The starting design is a 91-residue helical minibinder set against a DUF3310 domain-containing protein. Every structure and binding outcome described here is computed, not measured.

Target: MIMIKNEWDRLSALNKSFENSVLAEHTGDIVDEPQHYLRCKVEPITYIMLNGFEFWRGNIVKYVSRAGYKLYEGKDRVESEIVDLKKAIRYAEMRINQLNGKEKL

Starting design: MDFFEEFDKLAIEYLEARENGASDEELEKIRQKIVNLLAKYIKDSDIEDKEEFLSDFFYVQYANLSRKFKESDVKKLLLLIYIEVLEEINQ

Co-folded model of the target and the binder:
Amino acid sequence: MIMIKNEWDRLSALNKSFENSVLAEHTGDIVDEPQHYLRCKVEPITYIMLNGFEFWRGNIVKYVSRAGYKLYEGKDRVESEIVDLKKAIRYAEMRINQLNGKEKL
Amino acid sequence: MDFFEEFDKLAIEYLEARENGASDEELEKIRQKIVNLLAKYIKDSDIEDKEEFLSDFFYVQYANLSRKFKESDVKKLLLLIYIEVLEEINQ
Repeated sequence: MIMIKNEWDRLSALNKSFENSVLAEHTGDIVDEPQHYLRCKVEPITYIMLNGFEFWRGNIVKYVSRAGYKLYEGKDRVESEIVDLKKAIRYAEMRINQLNGKEKL
Repeated sequence: MDFFEEFDKLAIEYLEARENGASDEELEKIRQKIVNLLAKYIKDSDIEDKEEFLSDFFYVQYANLSRKFKESDVKKLLLLIYIEVLEEINQ
């Protein structure tokens, strides 16, 4: 039962992370920044939804939109922005590799 | 059929079947196909952060599937797949 309880706690955290990632409502709150930059006029998920973006394109939009507004634990604002920018770059590189016929990953 | 097309086909099949009142047994069969597909894809890849990949993948899938299906049904399906895939890849 202890392993099962730990899995429930893990699953609950993953579910919350999933909902927060999908809904984009609370996890990007950056205490030291103006709140209006944390809330896009058109939310990234809405833009993705209305245009039916692919996996790579949708995540480029997500990470570019979030860069500079999400603070990672243990990182300052500049470091956190660079992390999200690098994630956006990684998805663009993944698509370029696919177009060049390279093996996935 | 590439992975993304196959995932989309199966997810739509599940959600349509659910809307049409399919049995729990039929829904479970489709869901298991999705779990096996996604788990195999992740196991065959060099993805460093598998949890982040799943979050990123489901973020886009939630958006796209919610164009046609109720958000609550999409969330429930994706959460169940997420849980089972994580169990599968951590063996």

The binder's third helix forms the centre of the interface. Its Asp56 bonds with target Asn59, Lys62, Tyr63 and Tyr91, while its Tyr59, Val60 and Ala63 cover a largely nonpolar patch including target Ile45, Ile48 and Phe55. The fourth helix lies along target Leu11, Asn15 and Phe18.

## Step 1: Phe4Met and Phe53Leu

Binder Phe4, in the first helix, and Phe53, in the third, both rest against target Phe55. With these mutations, predicted binding is essentially unchanged, and the starting design remains the current lead. Both replacements keep the contact, and Leu53 adds target Leu105, suggesting that nonaromatic hydrophobic side chains can serve here.

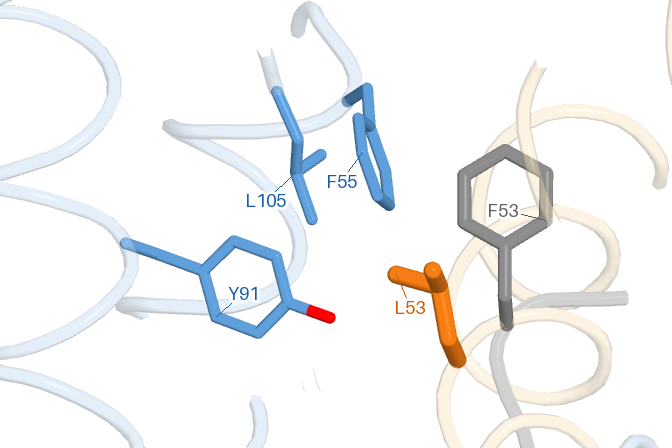
Phe53Leu beside target Phe55, Tyr91 and Leu105, with the old side chain gray, the new one orange and target residues blue. These views use one predicted model apiece and draw its polar contacts as dashes; only those that persist from model to model count as bonds in the text.

## Step 2: Arg18His and Ile83Val

Binder Arg18, in the first helix, has no lasting target contact; Ile83, in the fourth, meets target Leu11. The variant is a better predicted binder and becomes the current lead. His18 stays off the interface, while Val83 reaches both target Leu11 and Leu14. The smaller side chain may fit these leucines more closely, though its contribution is not isolated.

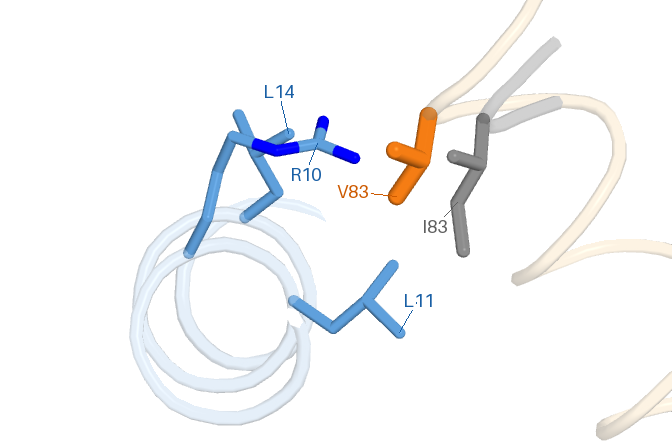
Ile83Val with target Arg10, Leu11 and Leu14.

## Step 3: Asn64Lys and Val83Ile

Binder Asn64, in the third helix, touches target Gly52 and hydrogen-bonds to the backbone of target Phe53; Val83 sits against the target's leucine pair. A poorer predicted binder results, and it is set aside. Lys64 only grazes the loop, losing the hydrogen bond, and Ile83 lets go of target Leu11. Either loss could matter.

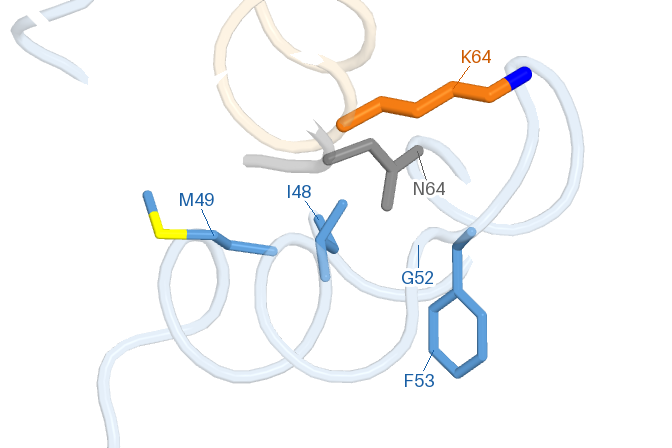
Asn64Lys near target Gly52 and Phe53.

## Step 4: Ser55His and Glu87Arg

Binder Ser55 brushes target Ser21 and Val22. Glu87, in the fourth helix, pairs with target Arg10 but lies near the like-charged Glu7. Predicted binding holds level, so the current lead stays. His55 makes fuller contact with the same residues while Arg87 forfeits the salt bridge, and the effects may cancel.

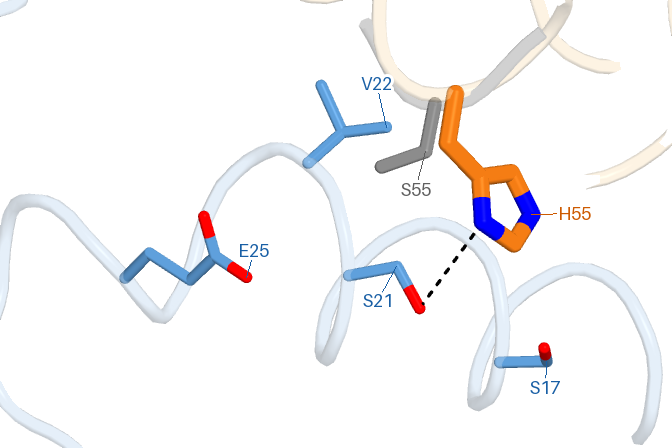
Ser55His beside target Ser21 and Val22.

## Step 5: Phe57Trp and Asn64Met

Binder Phe57 leans on target Phe55, and Asn64 bonds to the target backbone. Together the mutations give a poorer predicted binder and are dropped. Trp57 keeps its partner, and Met64 touches target Gly52 and Phe53, but its side chain cannot donate the hydrogen bond. As in step 3, losing that bond is a plausible cost.

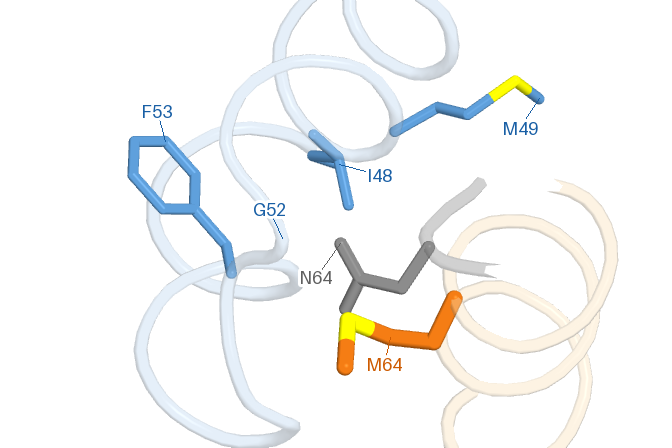
Asn64Met near target Gly52 and Phe53.

## Step 6: Ala63Ser and Val83Phe

Binder Ala63 nestles among target Ile45, Ile48 and Met49, while Val83 contacts target Leu11 and Leu14. This is a far poorer predicted binder and is discarded. No reliable placement emerges, so new contacts cannot be read. A hydroxyl in a greasy hollow or a bulky ring against the leucines could be responsible.

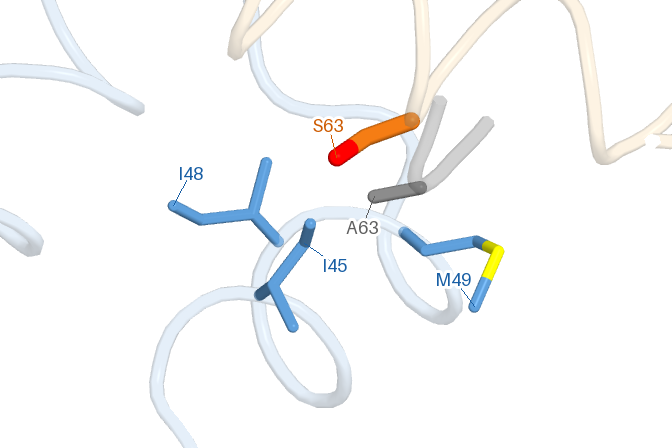
Ala63Ser among target Ile45, Ile48 and Met49.

## Step 7: Phe57Tyr and Tyr82Phe

Binder Phe57 contacts target Phe55, and Tyr82, in the fourth helix, contacts target Phe18. The variant is neither a better nor a poorer predicted binder, and is not kept. The binder shifts position, with Tyr57 retaining its partner and Phe82 making no persistent contact. These contacts leave the even result unexplained.

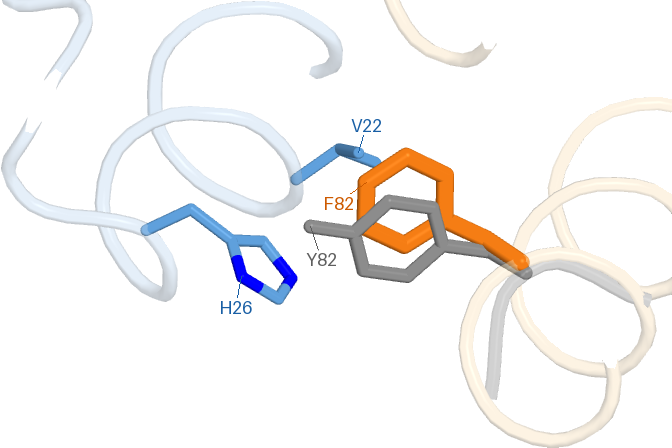
Tyr82Phe near target Val22 and His26, with the old binder laid onto the new pose.

## Step 8: Tyr59Asp and Ala63Gly

Binder Tyr59 lies against target Ile45, Ile48 and Lys62 and hydrogen-bonds to the Ile45 backbone; Ala63 fills the neighbouring hollow. The pair yields a far poorer predicted binder and is abandoned. The model finds no dependable arrangement. Both mutations remove nonpolar surface, aspartate adds charge, and glycine may loosen the helix.

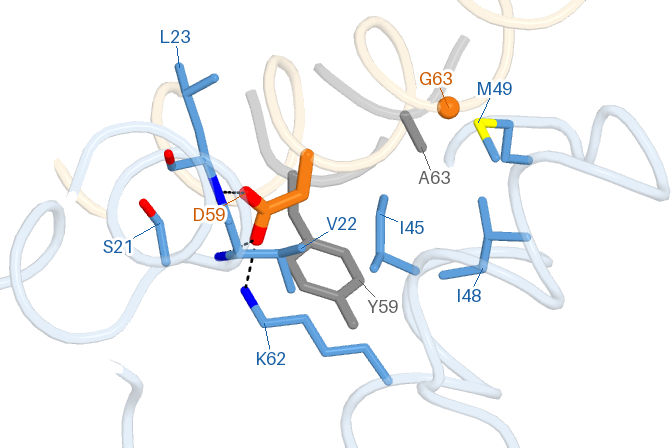
Tyr59Asp and Ala63Gly with target Ile45, Ile48, Met49 and Lys62.

## Step 9: Phe58Leu and Glu84Tyr

Binder Phe58 rests on target Phe18, whereas Glu84, in the fourth helix, has no stable partner. The result is a better predicted binder, adopted as the current lead. Leu58 merely skims target Phe18 and Val22, and Tyr84 makes no regular contact. However, binder Tyr59 gains target Val22, and binder Lys75 forms a salt bridge with target Glu19, so the benefit may be indirect.

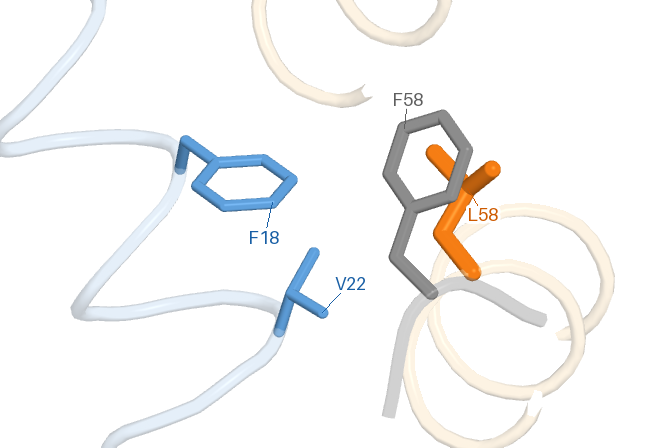
Phe58Leu beside target Phe18 and Val22.

## Step 10: Phe4Met and Val83Ile

Binder Phe4 now touches target Phe55 and Trp56, and Val83 touches target Leu14. The current lead stays, because this variant is a poorer predicted binder. Met4 trades target Trp56 for Leu105, Ile83 keeps Leu14, and binder Ala63 loses target Ile45. Since Phe4Met appeared tolerable in step 1, suspicion falls on isoleucine's extra bulk.

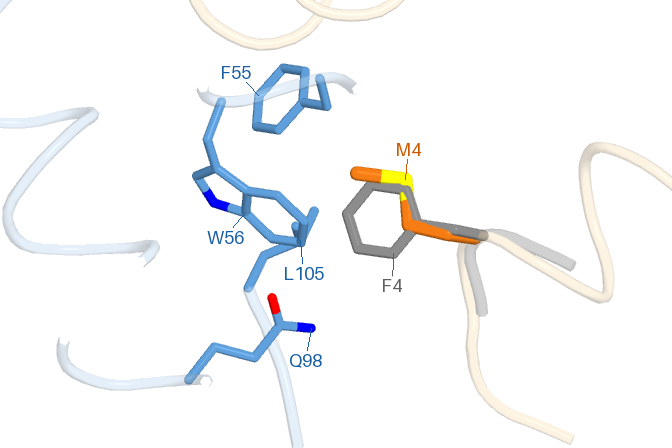
Phe4Met with target Phe55, Trp56 and Leu105.

## Step 11: Tyr59Asp and Leu78Tyr

Binder Tyr59 now spans target Val22, His26, Ile45, Ile48 and Lys62; Leu78, in the fourth helix, meets target Phe18. These mutations make a far poorer predicted binder and are not retained. The complex is too uncertain to interpret. The echo of step 8 implicates losing the ring at 59, although Tyr78 might also crowd the interface.

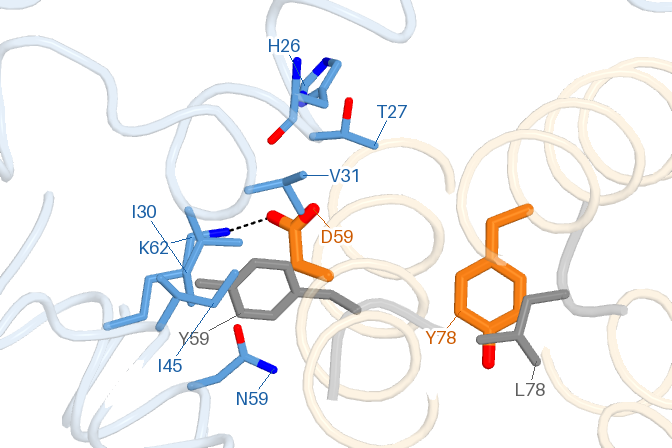
Tyr59Asp and Leu78Tyr, with target His26, Ile45 and Lys62 among the residues drawn.

## Step 12: Ala63Ser and Lys76Ile

Binder Ala63 occupies its hollow by target Ile45, Ile48 and Met49, while Lys76, in the fourth helix, has no consistent contact. The variant, a far poorer predicted binder, is left behind. Again no trustworthy pose forms. With step 6, this suggests that the hollow tolerates a hydroxyl badly.

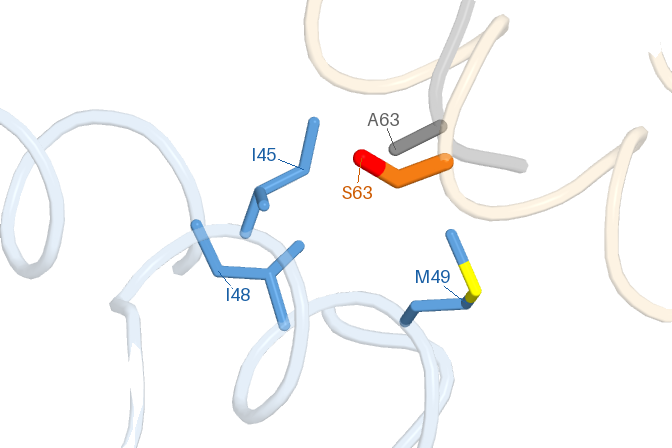
Ala63Ser beside target Ile45, Ile48 and Met49.

## Step 13: Lys75Glu and Tyr84Gln

Binder Lys75 forms a salt bridge with target Glu19, and Tyr84 has no fixed partner. What emerges is a far poorer predicted binder, so the current lead stands. Glu75 places a negative charge near target Glu19, while Gln84 remains unengaged. Turning attraction into repulsion is the likelier cause.

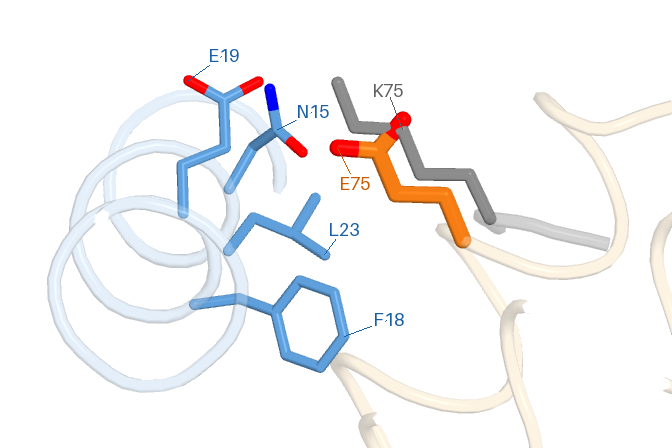
Lys75Glu near target Glu19 and Leu23.

## Step 14: Lys76Arg and Leu80Tyr

On the binder's fourth helix, Lys76 is unengaged and Leu80 only just reaches target Leu11. This pair produces a better predicted binder and is carried forward. Arg76 and Tyr80 both meet target Trp8, as does binder Arg31, and Tyr80 also covers Leu11. Flat guanidinium and aromatic groups suit a tryptophan ring, which probably helps extend the interface.

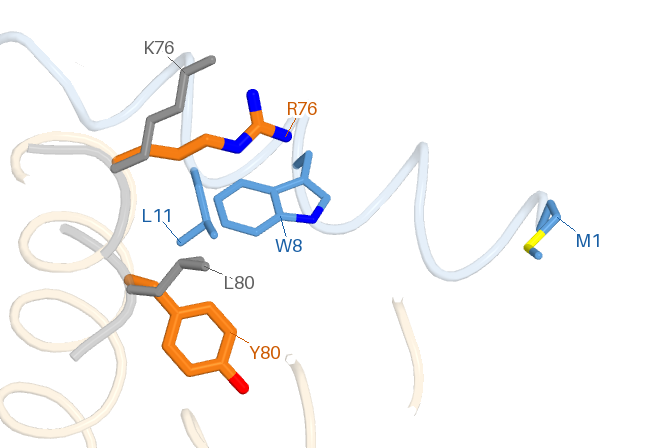
Leu80Tyr and Lys76Arg with target Trp8 and Leu11.

## Step 15: Ser55Gly and Arg76Met

Binder Ser55 touches target Val22, and Arg76 lies against target Trp8. The design becomes a poorer predicted binder, and neither mutation stays. Gly55 hardly reaches Val22. Met76 still meets Trp8, but binder Arg31 and Tyr80 lose it. Arginine may organize that cluster, and glycine may weaken the third helix.

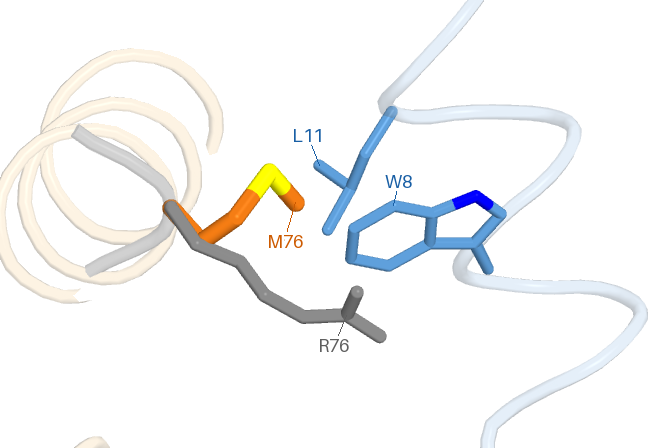
Arg76Met beside target Trp8 and Leu11.

## Step 16: Phe53Val and Glu71Gln

Binder Phe53 contacts target Phe55; Glu71, in the fourth helix, has no steady partner. A better predicted binder follows and takes over as the current lead. Val53 makes only glancing contacts and Gln71 none that last. Yet binder loop residues Ser45 and Asp46 now engage target Leu105, and Asp46 pairs with target Lys102. Removing the ring may make room for the target's tail.

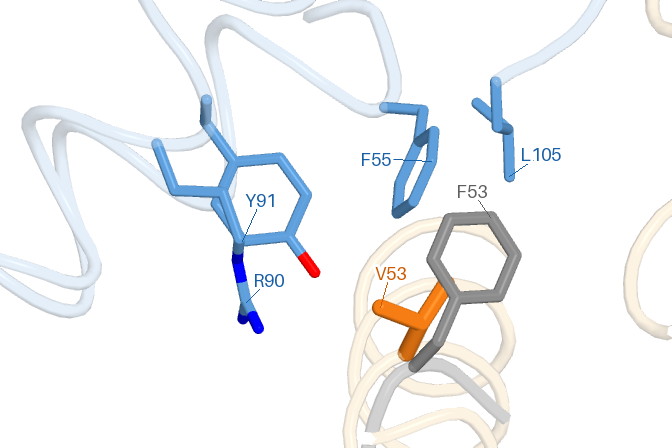
Phe53Val with target Phe55, Arg90, Tyr91 and Leu105.

## Step 17: Ser55Ile and Leu78Ile

Binder Ser55 sits against target Ser21 and Val22, and Leu78 against target Phe18. The combination is a poorer predicted binder and is not adopted. Ile55 keeps only Val22 and Ile78 keeps Phe18, while binder Leu58 and Tyr80 lose their target contacts. Branching close to the backbone may disturb how the helices sit.

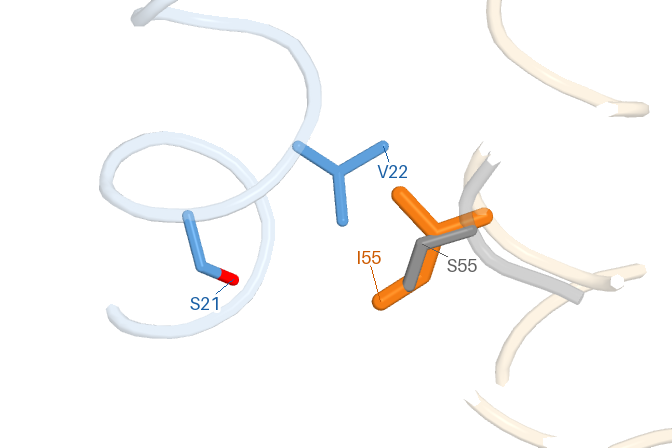
Ser55Ile beside target Ser21 and Val22.

## The final design and the target's preferences

The best design comes from step 16 and is a far better predicted binder than the start, with a confidently modelled interface. It carries Arg18His, Phe53Val, Phe58Leu, Glu71Gln, Lys76Arg, Leu80Tyr, Ile83Val and Glu84Tyr.

Final design: MDFFEEFDKLAIEYLEAHENGASDEELEKIRQKIVNLLAKYIKDSDIEDKEEVLSDFLYVQYANLSRKFKQSDVKRLLLYIYVYVLEEINQ

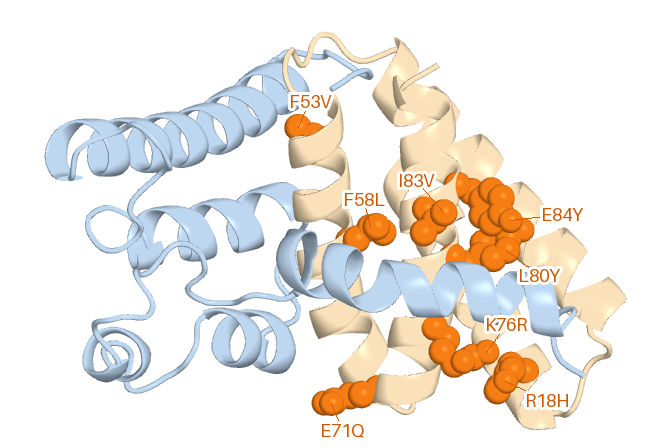
The final complex, with the target pale blue, the binder pale orange and side chains that differ from the start as orange spheres.

Because mutations came in pairs, individual preferences remain inferences. On the binder's third helix, the predictions favor an aromatic Tyr59 and a small, nonpolar Ala63 against the target's Ile45 patch, with Asn64 bonding to the target backbone. Asp56, never mutated, holds the polar network beside them. Smaller hydrophobic side chains suit positions 53 and 58.

On the fourth helix, they favor a positive charge at 75 facing target Glu19, Arg76 and Tyr80 against target Trp8, and a compact Val83 against target Leu11 and Leu14. Binder Tyr84 ultimately hydrogen-bonds to target Glu7 and Arg10.

The predictions most strongly disfavor designs with aspartate at binder position 59 or 75 reversed in charge, and those with serine or glycine at 63. They also argue against losing the hydrogen bond at 64, adding bulk at 83, or placing glycine or isoleucine at 55.